# Designing a nanobody against cytochrome c

The target is cytochrome c from a Saprospiraceae bacterium: MNKILSFIIVLSLLNSCNYVNYQQGQDLYKTNCATCHMPDGSGVNELYPSLNNLDQNSFNLSEMPCIIRNGLGNELSLIQMSGLEHLSEVEINNIVNYVLNDMNNLSLEFTIQQTEETLKDCSE

The starting nanobody, numbered sequentially along its chain, is: QVQLQESGGGLVEAGGSLRLSCLGSGLTDSLFVYGWFRQAPGKEREFVASINSGGDITNYADSVKGRFTISRDNAKNTVYLQMSSLKPEDTAVYYCAGEDWWGDQVWGQGTQVTVSS

Predicted starting complex, target first:
């Protein structure tokens, strides 16, 4: 009886941890990104780039935290994206992992420490 | 590596027309958007027009809206700037630029447009 109850609790915790990792990122994406990039990541006729067709050869996937925090573009840029400076490192990490791993199935998980280090070194 | 080359510049009287071309070579599939910028002597380079890689979304600076038309021929890998109703203040070196979706740019060498009064 006690062993069966313990086994059920361990299984429930494992499932909850995996589920939470992508659910939080998905919710943050819907709130902060989907207006421009669409809920499915399809973008808008190359006005807002597609985020659902990334692959392992896509250049600078590791720059995604800085793009989210700071945005893209200056007066000589053709692409402009406003930064989301209000998002925390954890929130940015959740969005990145949702986009790379749930939306694109790339298996390129970023740890929170990797995201924090990237955000310290953003080019600006 | 992607390269862009402008052509079609020259001397034209006010009220006249010119068509600029920007030929792309190399791995142009990485470019998301193309544009034209211009720089008059002693001035900063300024935006003129842009077009997405699909050719269906365009933007223009207010100073050229209604007079200039940007277009793209995907088969020829070429972006065009049709300039009409030219004014002396349109005199500048015109630069073609391409940009990937990470914001990395490639620039052409520039072509001179001179509009005489």
């Amino acid at each position: 009886m006690n062993k069966i109850l313990s086994f059920i609790i361990v299984l429930s915790l494992l499932n909850s941890c995996n589920y939470v990792n992508y659910q939080q990122g998905q919710d943050l994406y819907k709130t902060n990104c989907a207006t421009c990039h669409m809920p499915d990541g399809s973008g808008v006729n190359e006005l807002y780039p597609s985020l659902n067709n990334l692959d392992q050869n896509s250049f600078n996937l590791s720059e995604m935290p800085c793009i989210i925090r700071n945005g893209l573009g200056n007066e000589l840029s053709l692409i402009q994206m406003s930064g989301l400076e209000h998002l925390s490192e954890v929130e940015i990490n959740n969005i990145v992992n949702y986009v790379l791993n749930d939306m694109n199935n790339l298996s390129l998980e970023f740890t929170i420490q990797q995201t924090e280090e990237t955000l310290k070194d953003c080019s600006e | 590596q992607v390269q862009l080359q402008e052509s079609g510049g020259g001397l034209v009287e006010a009220g006249g027309s010119l068509r600029l071309s920007c030929l792309g070579s190399g791995l142009t599939d990485s470019l998301f958007v193309y544009g034209w910028f211009r720089q008059a002597p002693g001035k900063e380079r300024e935006f003129v027009a842009s077009i997405n890689s699909g050719g269906d979304i365009t933007n223009y600076a207010d100073s050229v809206k209604g007079r200039f038309t940007i277009s793209r021929d995907n088969a020829k890998n070429t972006v065009y700037l049709q300039m009409s109703s030219l004014k002396p203040e349109d005199t500048a070196v015109y630069y073609c630029a391409g940009e990937d979706w990470w914001g990395d740019q490639v620039w052409g060498q520039g072509t001179q447009v001179t509009v005489s009064s």

Every structure and outcome here is a computed prediction, with no experiment to confirm it.

## N52G, W101M and W102F

Do these mutations improve or worsen predicted binding? They improve it greatly, and this variant becomes the parent, the design that later mutations build on.

In CDR2, G52 barely reaches target E46 and S53 loses a hydrogen bond to it, but the backbones of G55 and D56 now bond to that glutamate. Glycine may let the loop settle around it. In CDR3, M101 keeps target P49 and L54, while F102 keeps target F59 and I67, though both make fewer contacts than the tryptophans. No single mutation can take the credit.

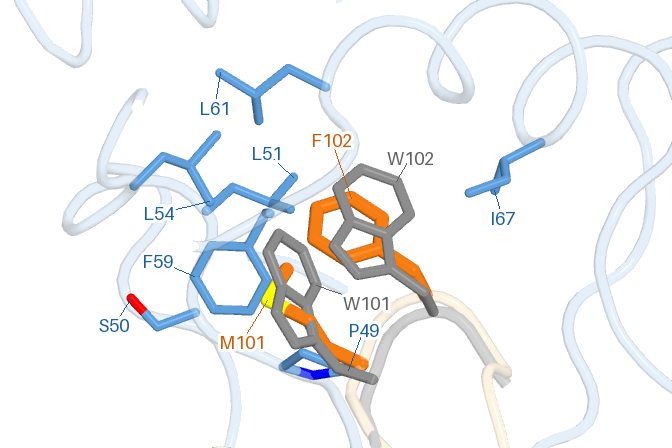
W102F and W101M near target P49, L54, F59 and I67, with old side chains gray, new ones orange and target residues blue. In every panel, a dashed line is a polar contact in that particular model; the text counts only contacts that most of the models share.

## G55L

Can you make G55L without losing binding? No, predicted binding drops sharply.

The CDR2 leucine keeps the backbone hydrogen bond to target E46 and adds packing against target N45. However, binder F32 loses target L47 and Y48, and binder I57 loses target L47. Glycine's flexibility may be what lets these neighbors sit properly.

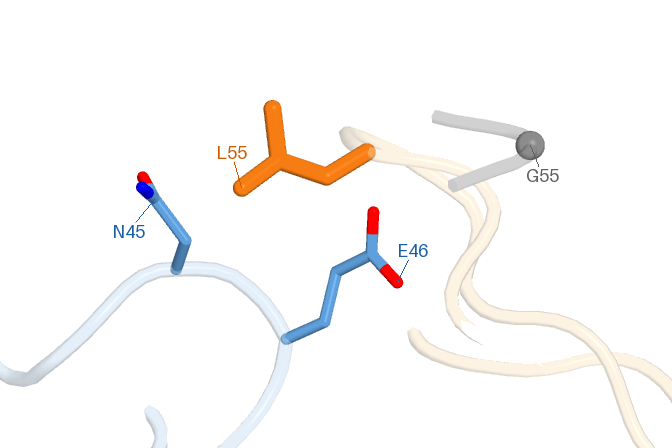
G55L beside target N45 and E46, with the old binder laid onto the new pose.

## D100E, F102L and Q105V

Should you worry about these CDR3 mutations? Yes, binding is predicted to be much worse.

L102 keeps target I67 but loses F59, and V105 gives up the glutamine's hydrogen bond to the backbone of target L76. E100 only grazes target I79, as the aspartate did. The lost ring and hydrogen bond are both plausible causes.

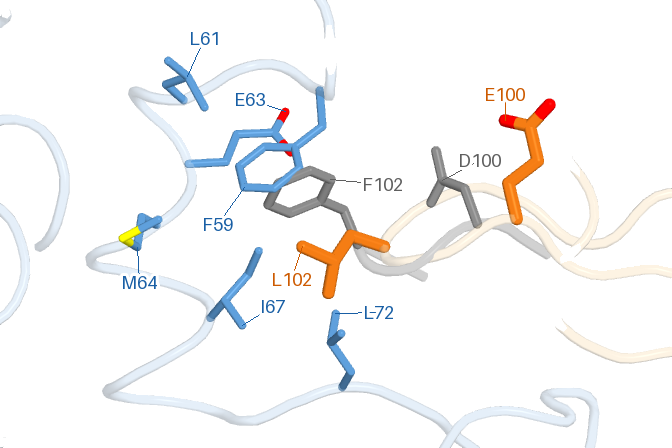
F102L and D100E near target F59, I67 and L72.

## S30V, V33A, Y34F and D56N

Is this set a gain, a loss or a wash? It is a large predicted gain, and the variant becomes the parent.

D56 placed a negative charge beside target E46. Neutral N56 keeps the backbone hydrogen bond and adds a side-chain bond and packing, a likely but unisolated benefit. In CDR1, V30 brushes target S58 and F59, A33 keeps target L78 but loses I79, and F34 stays marginal. Binder D100 and F102 also pick up target F59 and L61, respectively.

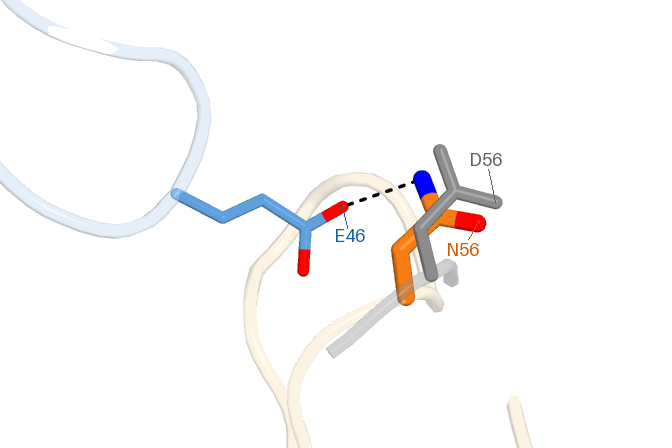
D56N beside target E46.

## G55D, D100G, F102M and G103L

Do these mutations help or hurt? They hurt predicted binding badly.

The variant has no reliable bound arrangement, so its contacts cannot explain the result. In the parent, G55 bonds to target E46, D100 and F102 lie against target F59, and G103 skims target L72. An acid beside E46 and the loss of the aromatic ring are reasonable suspects.

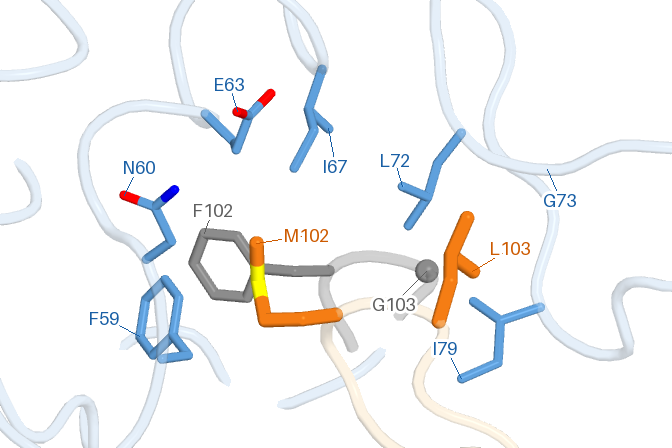
F102M and G103L near target F59, I67 and L72.

## D104H

Can you introduce D104H without giving up binding? Yes, predicted binding improves, and this variant becomes the parent.

The CDR3 aspartate sat near target E63, which carries the same charge. Histidine hydrogen-bonds to that glutamate and packs against it, and binder F102 now reaches it too. This mutation acts alone, probably by replacing repulsion with a compatible partner.

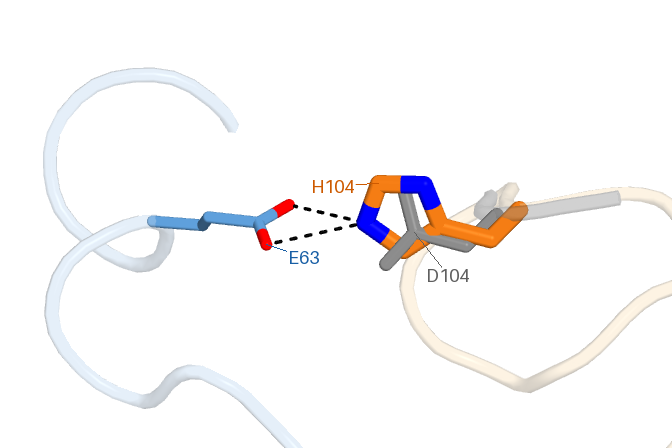
D104H beside target E63.

## S53T, I57P and G103F

Is there cause for concern with these mutations? Yes, predicted binding falls steeply.

No dependable pose emerges. The parent's I57 packs against target E46 and L47 and makes a backbone hydrogen bond to E46, which proline, lacking an amide hydrogen, could not donate. S53 and G103 only graze the target, but larger residues might crowd their loops. These explanations remain guesses.

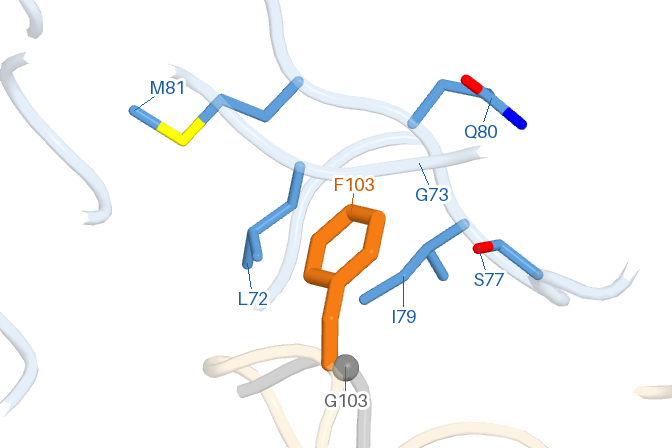
G103F near target L72, I79 and M81.

## G52Y, G55R, N56Y and F102V

Do these add up to a gain, a loss or a wash? They give a large predicted loss.

Y52 gains packing on target E46 and L47, but the hydrogen bonds from binder positions 55 and 56 to E46 disappear, even with arginine offering an opposite charge. V102 keeps target F59 and I67 while losing L61, E63 and M64. Binder F32 also loses target L47 and Y48, suggesting that a bulkier CDR2 displaces its neighbors.

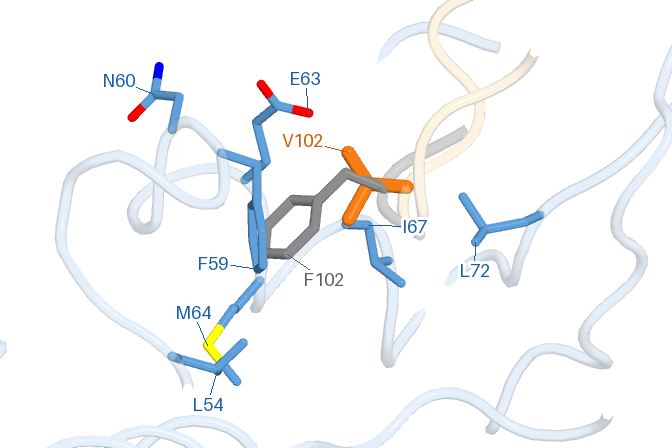
F102V near target F59, E63, M64 and I67.

## G54N

Does G54N improve or worsen predicted binding? It does neither to any clear degree, so the parent stays.

The CDR2 asparagine retains the backbone hydrogen bond to target E46, packs against it and adds a bond to target N45. Those extra contacts bring no evident benefit, perhaps because exposed polar groups are about as well satisfied by water.

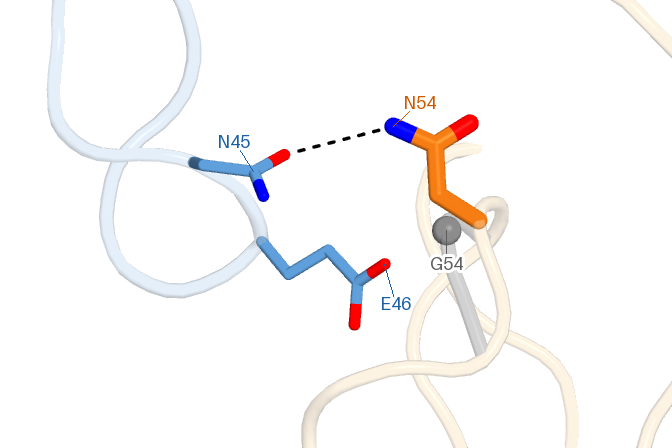
G54N beside target N45 and E46.

## G52T, G54V, G98N and E99D

Can you make these mutations and keep binding intact? No, it is expected to weaken greatly.

T52 gains a hydrogen bond to target E46, while V54 loses its backbone bond there. In CDR3, the shorter D99 still bonds to the backbone of target L78 and I79 but loses S77, and N98 remains peripheral. Binder F32 slips off target L47 and Y48, and binder D100 off target F59, so the damage may come from shifted loops.

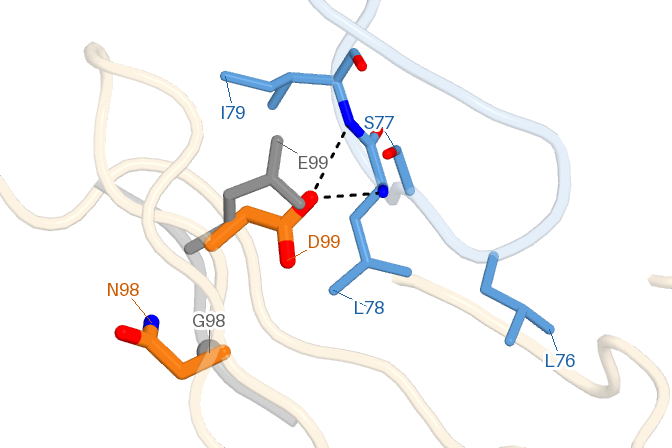
E99D and G98N near target S77, L78 and I79.

## F32V, N56G and F102L

Should these mutations give you pause? Yes, predicted binding worsens.

In CDR1, F32 spans target E46 through P49 as well as I79, whereas valine reaches only I79. G56 retains just its backbone bond to target E46, and L102 holds only target F59 and I67. All three smaller residues cover less surface, and any could contribute.

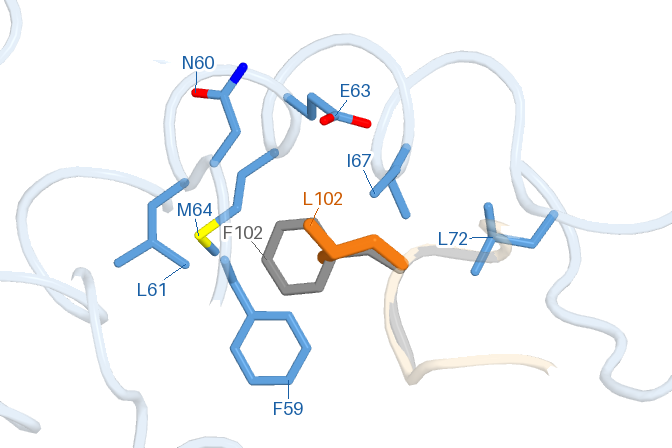
F102L near target F59, L61, M64 and I67.

## F34G, G54N and F102N

Is this combination a gain, a loss or a wash? It is a heavy predicted loss.

G54N was neutral alone, which points toward the other mutations. N102 hydrogen-bonds to target E63 and keeps F59 but abandons the hydrophobic L61, M64 and I67. Binder position 34 hardly touches target L78 with either residue, though glycine could weaken the nanobody's own core.

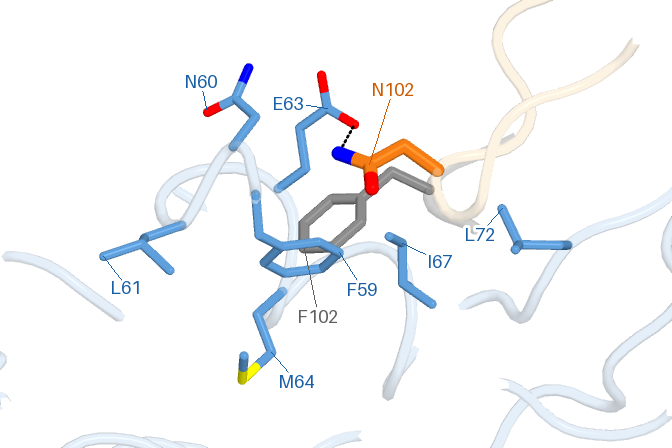
F102N near target F59, E63, M64 and I67.

## E99S, F102L and H104N

Do these mutations strengthen or weaken predicted binding? They weaken it considerably.

S99 loses the glutamate's hydrogen bonds to the backbone of target L78 and I79, presumably because it is too short. L102 retains only target F59, and N104 makes no lasting contact in place of histidine's hold on target E63. Binder Q105 gains a bond to the backbone of target L78, which evidently does not compensate.

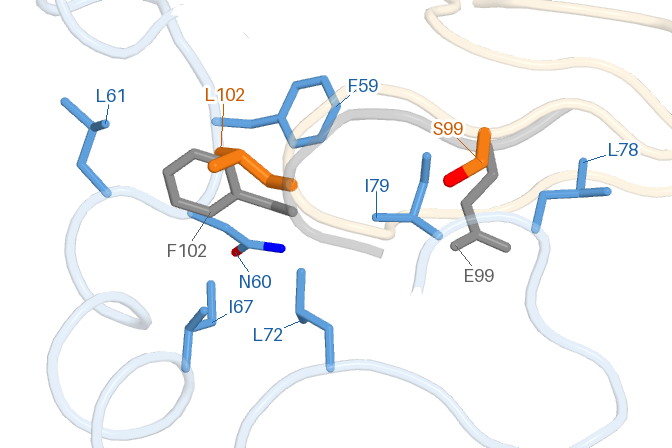
F102L and E99S near target F59, I67, L78 and I79.

## F32R, N56R and E99W

Can you adopt these mutations without losing binding? No, predicted binding deteriorates sharply.

The variant finds no trustworthy pose, leaving the cause uncertain. It replaces the ring against target L47, Y48 and P49, the amide bonded to target E46, and the carboxylate that engages the backbone of target L78 and I79. Tryptophan cannot accept hydrogen bonds as that carboxylate does.

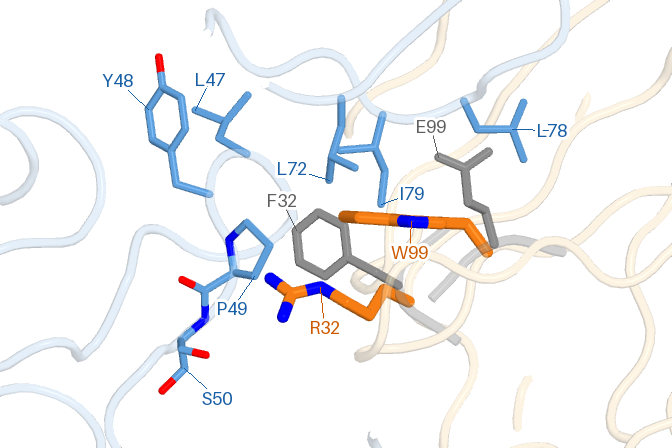
E99W and F32R near target L47, Y48, P49, L78 and I79, with the variant laid onto the parent's pose.

## G52T, S53I, G54L and F102V

Need you worry about this set? Yes, binding is modelled as far weaker.

T52 bonds to target E46, I53 barely meets it, and the leucine at binder position 54 packs against it while keeping its backbone bond. Yet binder N56 loses its own backbone bond, binder F32 loses target L47 and Y48, and V102 holds only target F59 and I67. A crowded CDR2 and a smaller residue at 102 may both matter.

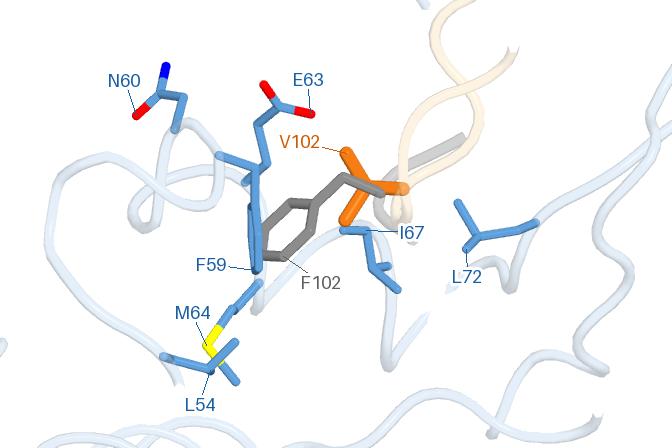
F102V near target F59, M64 and I67.

## F32W, F34G and G98R

Do these amount to a gain, a loss or a wash? They amount to a large predicted loss.

W32 keeps none of phenylalanine's steady contacts with the target, so being aromatic may not be enough. G34 and R98 only brush target L78, like the residues they replace, but could disturb the loops' support. Binder D100 and M101 also lose target F59, and binder F102 loses target E63.

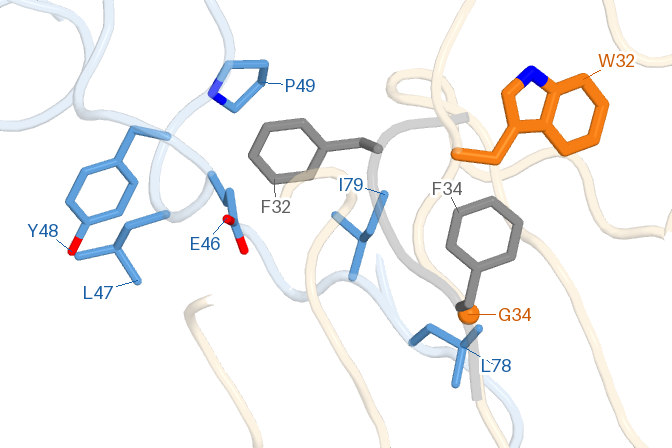
F32W and F34G near target L47, Y48, P49 and L78.

## What this target wants

The best design carries S30V, V33A, Y34F, N52G, D56N, W101M, W102F and D104H. It has a confidently modelled interface and is predicted to bind far better than the start.

Its sequence is: QVQLQESGGGLVEAGGSLRLSCLGSGLTDVLFAFGWFRQAPGKEREFVASIGSGGNITNYADSVKGRFTISRDNAKNTVYLQMSSLKPEDTAVYYCAGEDMFGHQVWGQGTQVTVSS

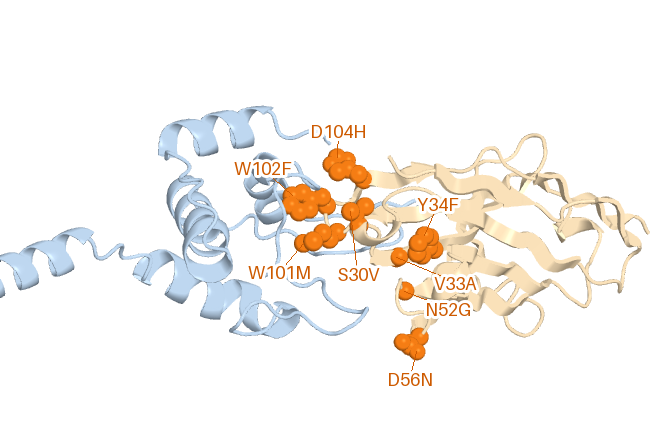
The final complex, with the target pale blue, the binder pale orange and side chains that differ from the start as orange spheres.

The predictions favor neutral hydrogen-bonding partners over acids beside the target's glutamates: binder N56 at target E46, and binder H104 at target E63. They also favor a compact CDR2, with glycines at 52 and 55 and the backbone of residues 54 to 57 bonding to target E46. Binder position 54 tolerates asparagine.

For packing, they favor binder F32 against target L47, Y48, P49 and I79, binder F102 against target F59, L61, M64 and I67, and binder M101 against target P49, L54 and F59. Binder E99 and Q105 supply long polar side chains that reach the target backbone between L76 and I79, while framework F37 and R45 rest on target L76. Most of these preferences are inferred from combined mutations or retained contacts.

The predictions argue against bulk at binder positions 52 and 55, smaller or polar replacements for F102, and substitutions at F32 or E99. An added contact is no guarantee of better predicted binding, especially when it displaces existing ones.